# Refining a minibinder against a PPOX class enzyme

The target was a PPOX class probable F420-dependent enzyme from Saccharothrix: MSLLPDPSTALGARVARDLSERMIGWITSVDRAGTPQPAPVWFLWHEDRVLFYSQPSAKRLERIKANPRASFHLNDEGLAHQLTLFTGTLAQAADVPPAAEHPDFLKKYEDLAIRSFGSVQRFSDLFNVAFVFTPEKARMH

The starting design was a 74-residue minibinder: GSEEIFREIVATVRERVGASEGAVRRMRAAFEGENFAGLVEILREVTGDEHPEDFDILLALVAELQHARERERQ

Binder helices 3 and 4 faced a site combining nonpolar target residues, including Pro40, Leu112, Phe117 and Phe127, with the positive charges of Arg60, Arg63, Arg115 and Arg122. All structures and binding changes described here were computed, not measured. Each variant was built on the best design so far, called the template.

## 1. F55H

Binder Phe55, in helix 4, rested against target Phe127. For the F55H variant, the interface was predicted to bind far worse. No reliable pose emerged, and the smaller, more polar histidine was probably a poor replacement in this aromatic contact.

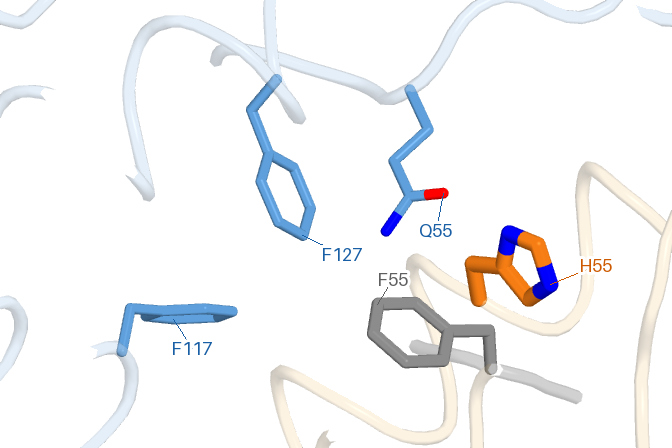
F55H is shown with target Gln55, Phe117 and Phe127, with the old side chain gray, the new one orange and the target's residues blue. Here and below, any dashes link polar atoms that lie close in one sampled model; a bond that most other predictions lack is treated as absent in the text.

## 2. R44L + E53R

Binder Arg44, in helix 3, hydrogen-bonded to target Gln55. Binder Glu53, in helix 4, touched target Ala39 and formed salt bridges with Arg60 and Arg63. The R44L + E53R variant was predicted to gain a great deal of affinity, and it became the template.

Leu44 lay against target Leu126, while Arg53 touched target Gln37 and Ala39 and hydrogen-bonded to Gln37 and the Pro38 backbone. Binder Asp56 lost its salt bridge to target Arg60. The new nonpolar contact may have outweighed the lost charge pairs, although this variant could not separate the substitutions.

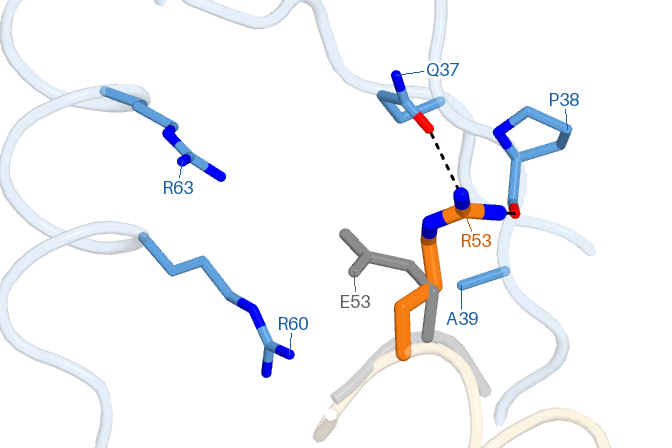
E53R is shown with target Gln37, Pro38, Ala39, Arg60 and Arg63.

## 3. P52N + I57M

In binder helix 4, Pro52 grazed target Gln55 and Arg60, and Ile57 sat on target Pro40. Given P52N + I57M, the variant was expected to fall far short of the template in binding.

Asn52 met target Gln55 and hydrogen-bonded to the Pro56 backbone, while Met57 reached target Trp26 as well as Pro40. Binder Asp56 regained its salt bridge, but Arg53 left target Ala39 and binder Gln66 lost a hydrogen bond to target Arg115. Replacing two constrained residues with flexible ones may have cost more than the added contacts returned.

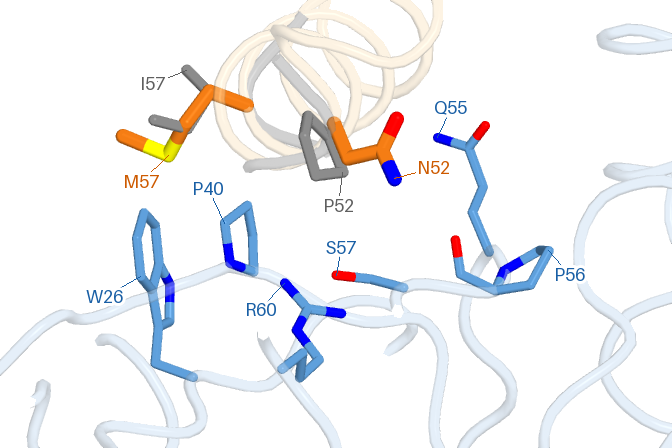
P52N + I57M is shown with target Trp26, Pro40, Gln55 and Pro56.

## 4. L59H + E70Y

Binder Leu59, in helix 4, nestled against target Trp42 and Phe117, while Glu70, farther along that helix, only brushed target Arg115. For L59H + E70Y, modelled binding was far worse, and the binder could not be placed with confidence. A polar histidine in the aromatic patch was a plausible cause, though Tyr70 may have contributed.

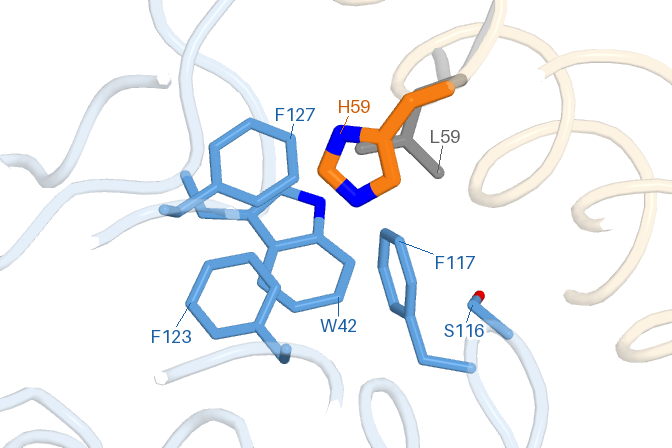
L59H is shown with target Trp42, Phe117, Phe123 and Phe127.

## 5. L59S

This substitution changed only binder Leu59, the partner of target Trp42 and Phe117. The L59S variant was predicted to lose much of the template's affinity. Its pose was uncertain, but serine was probably too short and polar to cover those rings.

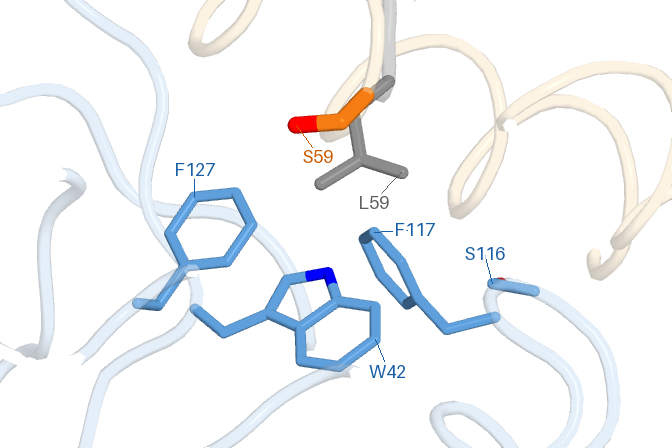
L59S is shown with target Trp42, Ser116, Phe117 and Phe127.

## 6. D56V

Binder Asp56, in helix 4, leaned on target Pro40. Given D56V, binding was expected to fall well below the template's, and no dependable pose was found. Valine removed a negative charge near target Arg60, and its branched shape suits helices poorly. Either effect could have mattered.

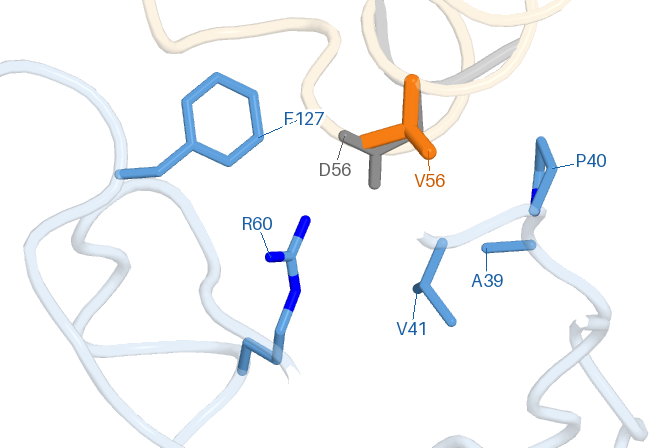
D56V, overlaid on the template's pose, is shown with target Pro40, Arg60 and Phe127.

## 7. L44Q + Q66G

Binder Leu44 touched target Leu126, and Gln66, in binder helix 4, hydrogen-bonded to target Arg115 and Ser116. For L44Q + Q66G, the interface was computed to bind far worse, with no clear bound arrangement. Glutamine made a nonpolar position polar, while glycine removed a hydrogen-bonding side chain and may have loosened the helix. Their shares of the loss were unknown.

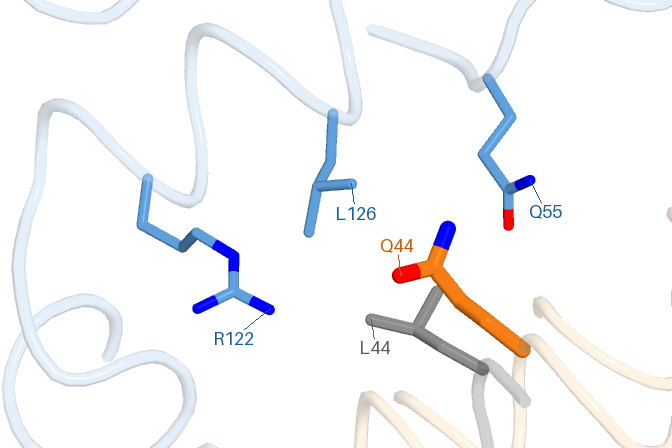
L44Q is shown with target Gln55, Arg122 and Leu126.

## 8. F36H + I57F

Binder Phe36, in helix 3, skimmed target Arg115 and Ser116, while binder Ile57 contacted target Pro40. The F36H + I57F variant was predicted to lose affinity.

His36 stayed marginal, Phe57 added target Trp26 to the Pro40 contact, and binder Arg53 left target Ala39. The same trade had accompanied Met57, suggesting that a longer side chain here disturbed its neighbor, although position 57 was never changed alone.

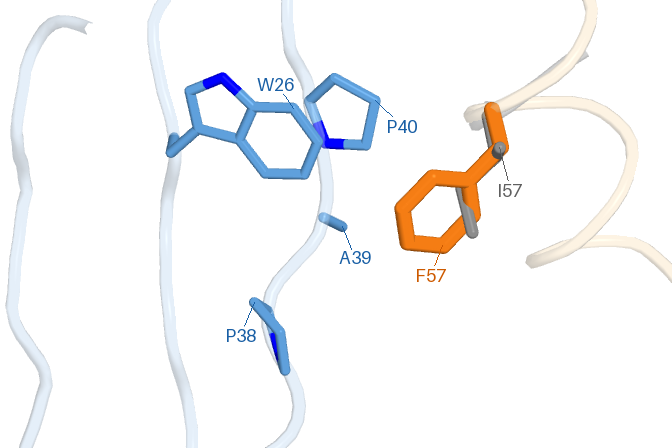
I57F is shown with target Trp26, Pro38, Ala39 and Pro40.

## 9. A37P

Binder Ala37, in helix 3, touched target Phe117. Given A37P, the variant was expected to surpass the template in binding, and it was carried forward.

Pro37 fitted along target Arg115, Ser116, Phe117 and Gly118. Binder Asp56 recovered its salt bridge to target Arg60, and binder Gln66 settled against target Arg115. Proline often disrupts helices, but here its rigid ring apparently complemented the target surface.

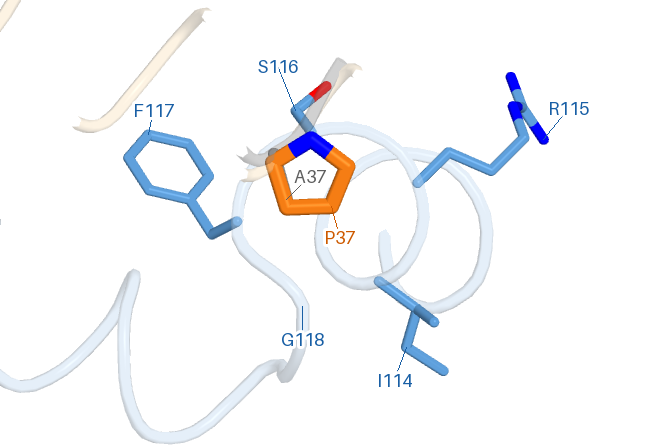
A37P is shown with target Arg115, Ser116, Phe117 and Gly118.

## 10. E41D + L44M

In binder helix 3, Glu41 formed a salt bridge with target Arg122, and Leu44 met target Leu126. For E41D + L44M, predicted binding was far worse. Both new residues kept the same partners, so the contacts did not explain the loss.

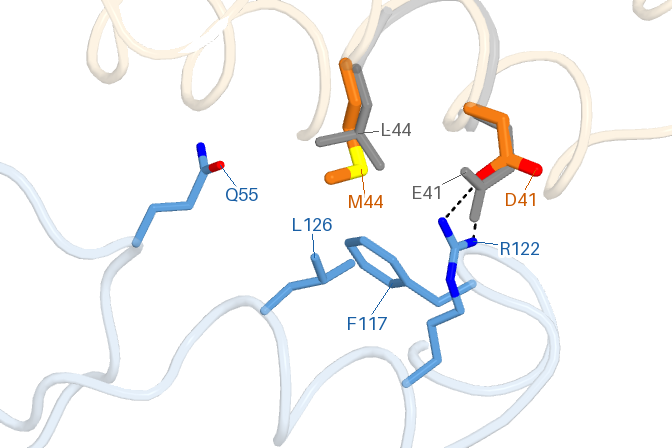
E41D + L44M is shown with target Gln55, Phe117, Arg122 and Leu126.

## 11. V40S + F55Q

Binder Val40, in helix 3, lay against target Ser116 and Phe117, and binder Phe55 against target Phe117 and Phe127. The V40S + F55Q variant suffered a large loss of predicted affinity and had no trustworthy pose. Together, the polar substitutions probably stripped away nonpolar cover around target Phe117.

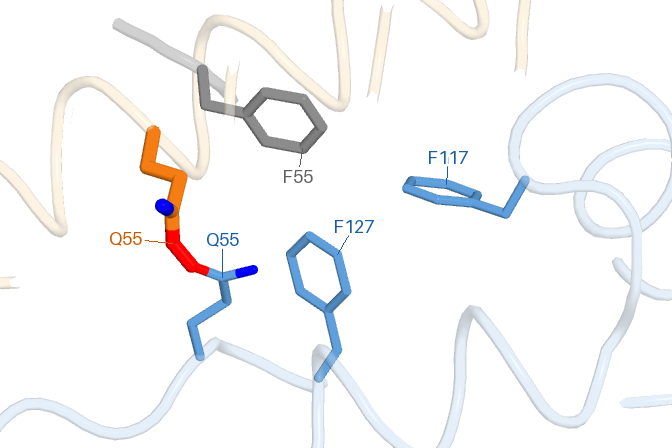
F55Q is shown with target Gln55, Phe117 and Phe127.

## 12. D56L

Binder Asp56 now both touched target Pro40 and paired with target Arg60. Given D56L, the variant was expected to bind far more weakly than the template.

Leu56 kept target Pro40 and reached Phe127 but could not form the salt bridge. Taken with D56V, this suggested that the position preferred a small acidic residue to extra hydrophobic surface.

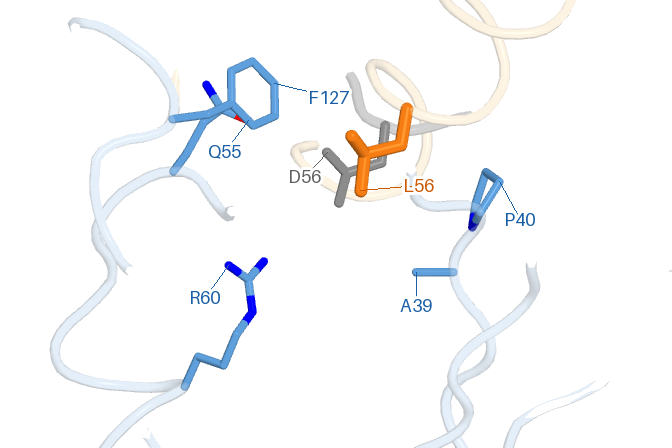
D56L is shown with target Pro40, Arg60 and Phe127.

## 13. V40T + R53L

Binder Val40 contacted target Ser116 and Phe117, while binder Arg53 engaged the target strand from Gln37 to Ala39. For V40T + R53L, the interface was modelled as binding far worse.

Thr40 kept target Phe117 and hydrogen-bonded to the Ser116 backbone, whereas Leu53 retained only target Ala39. Binder Leu59 gained target Phe127 and binder Glu70 paired with target Arg115, but binder Asp56 slipped off target Pro40. Added polarity at position 40, lost polar contacts at 53, or both may have been responsible.

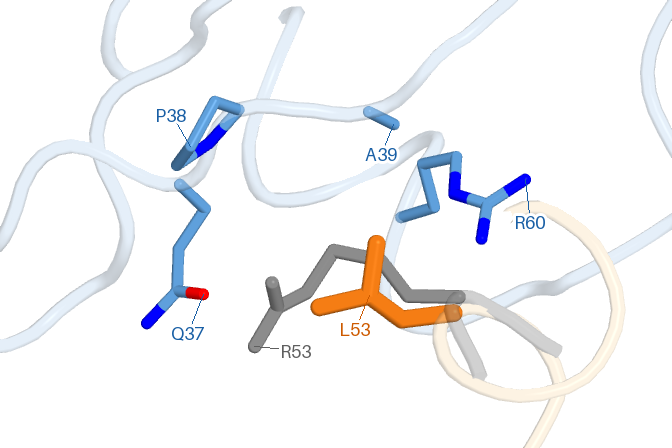
R53L is shown with target Gln37, Pro38, Ala39 and Arg60.

## 14. A63V + E70D

In binder helix 4, Ala63 scarcely reached target Leu112, and Glu70 had no consistent partner. The A63V + E70D variant was predicted to gain affinity and became the template.

Val63 pressed against target Trp42 and Leu112, and Asp70 formed a salt bridge with target Arg115, which binder Phe36 now contacted too. Fuller nonpolar packing and the charge pair could each have helped, but neither substitution was tested alone.

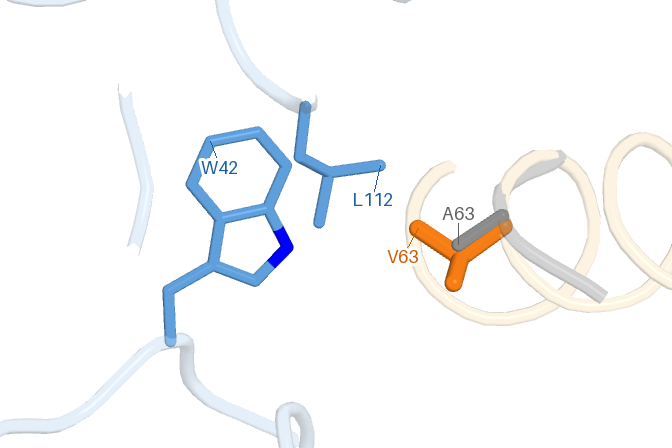
A63V is shown with target Trp42 and Leu112.

## 15. V40Y

Binder Val40 still rested on target Ser116 and Phe117. Given V40Y, the variant was expected to trail the template in binding by a wide margin. No convincing pose was obtained, and tyrosine was probably too bulky for the space valine occupied.

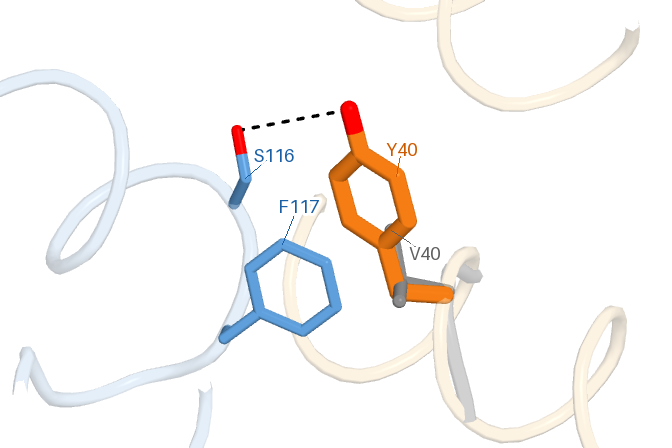
V40Y is shown with target Ser116 and Phe117.

## 16. R53E

Binder Arg53 touched target Pro38 and Ala39 and hydrogen-bonded to the Pro38 backbone. For R53E, which restored the starting residue, the interface was predicted to bind about the same, and the template kept arginine.

Glu53 met target Lys59 and formed a salt bridge with target Arg63. Binder Asp49 and Pro52 reached target Ser57, and Pro52 also touched target Ala58. Either charge apparently found suitable partners, which hinted that R44L had supplied much of the predicted gain in variant 2.

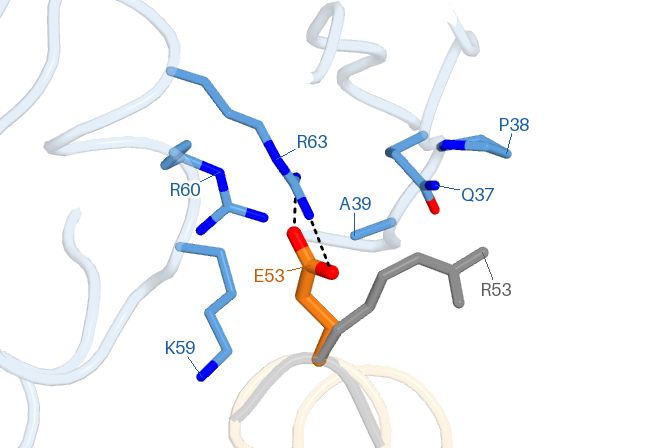
R53E is shown with target Pro38, Ala39, Lys59 and Arg63.

## 17. R53Y + L59Q

Binder Arg53 lay along target Pro38 and Ala39, and binder Leu59 against target Trp42 and Phe117. The R53Y + L59Q variant was predicted to lose a great deal of affinity.

Tyr53 touched target Ala39 and Arg60 without the backbone hydrogen bond, Gln59 kept both aromatic partners, and binder Val40 lost target Ser116. A polar amide against those rings was a likely liability, in line with L59S, though Tyr53 may have added to it.

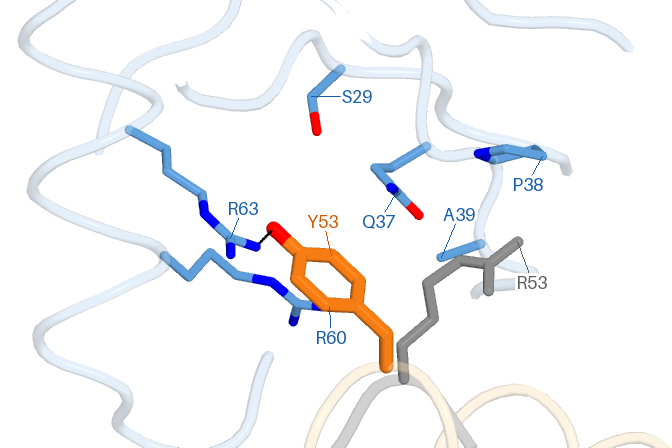
R53Y is shown with target Gln37, Pro38, Ala39 and Arg60.

## What the predictions favor

The best design carried A37P + R44L + E53R + A63V + E70D: GSEEIFREIVATVRERVGASEGAVRRMRAAFEGENFPGLVEILLEVTGDEHPRDFDILLALVVELQHARDRERQ

Its interface was modelled with confidence, and it was predicted to bind far better than the start.

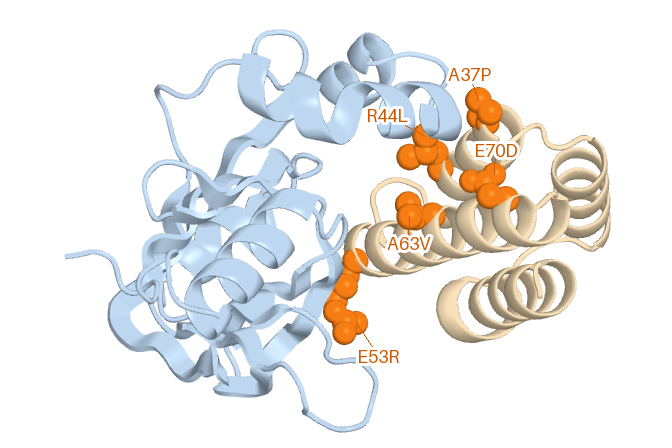
The whole final complex is shown with the target pale blue, the binder pale orange and the side chains that differ from the start as orange spheres.

The predictions favored a closely fitted nonpolar center, with binder Pro37, Val40, Phe55 and Leu59 around target Phe117. They extended it with binder Leu44 on target Leu126, binder Ile57 and Ala60 on target Pro40, and binder Val63 on target Trp42 and Leu112.

Around this center, the favored design matched acids to target arginines: binder Glu41 to Arg122, Asp56 to Arg60 and Asp70 to Arg115, although only Asp56 was varied alone. Binder Gln66 hydrogen-bonded to target Ser116, and binder position 53 accepted arginine or glutamate.

The predictions argued most directly against polar residues at binder positions 55 and 59, a bulky ring at 40 and hydrophobic residues at 56. Paired substitutions also cautioned against longer side chains at 57, polarity at 40 and glycine at 66.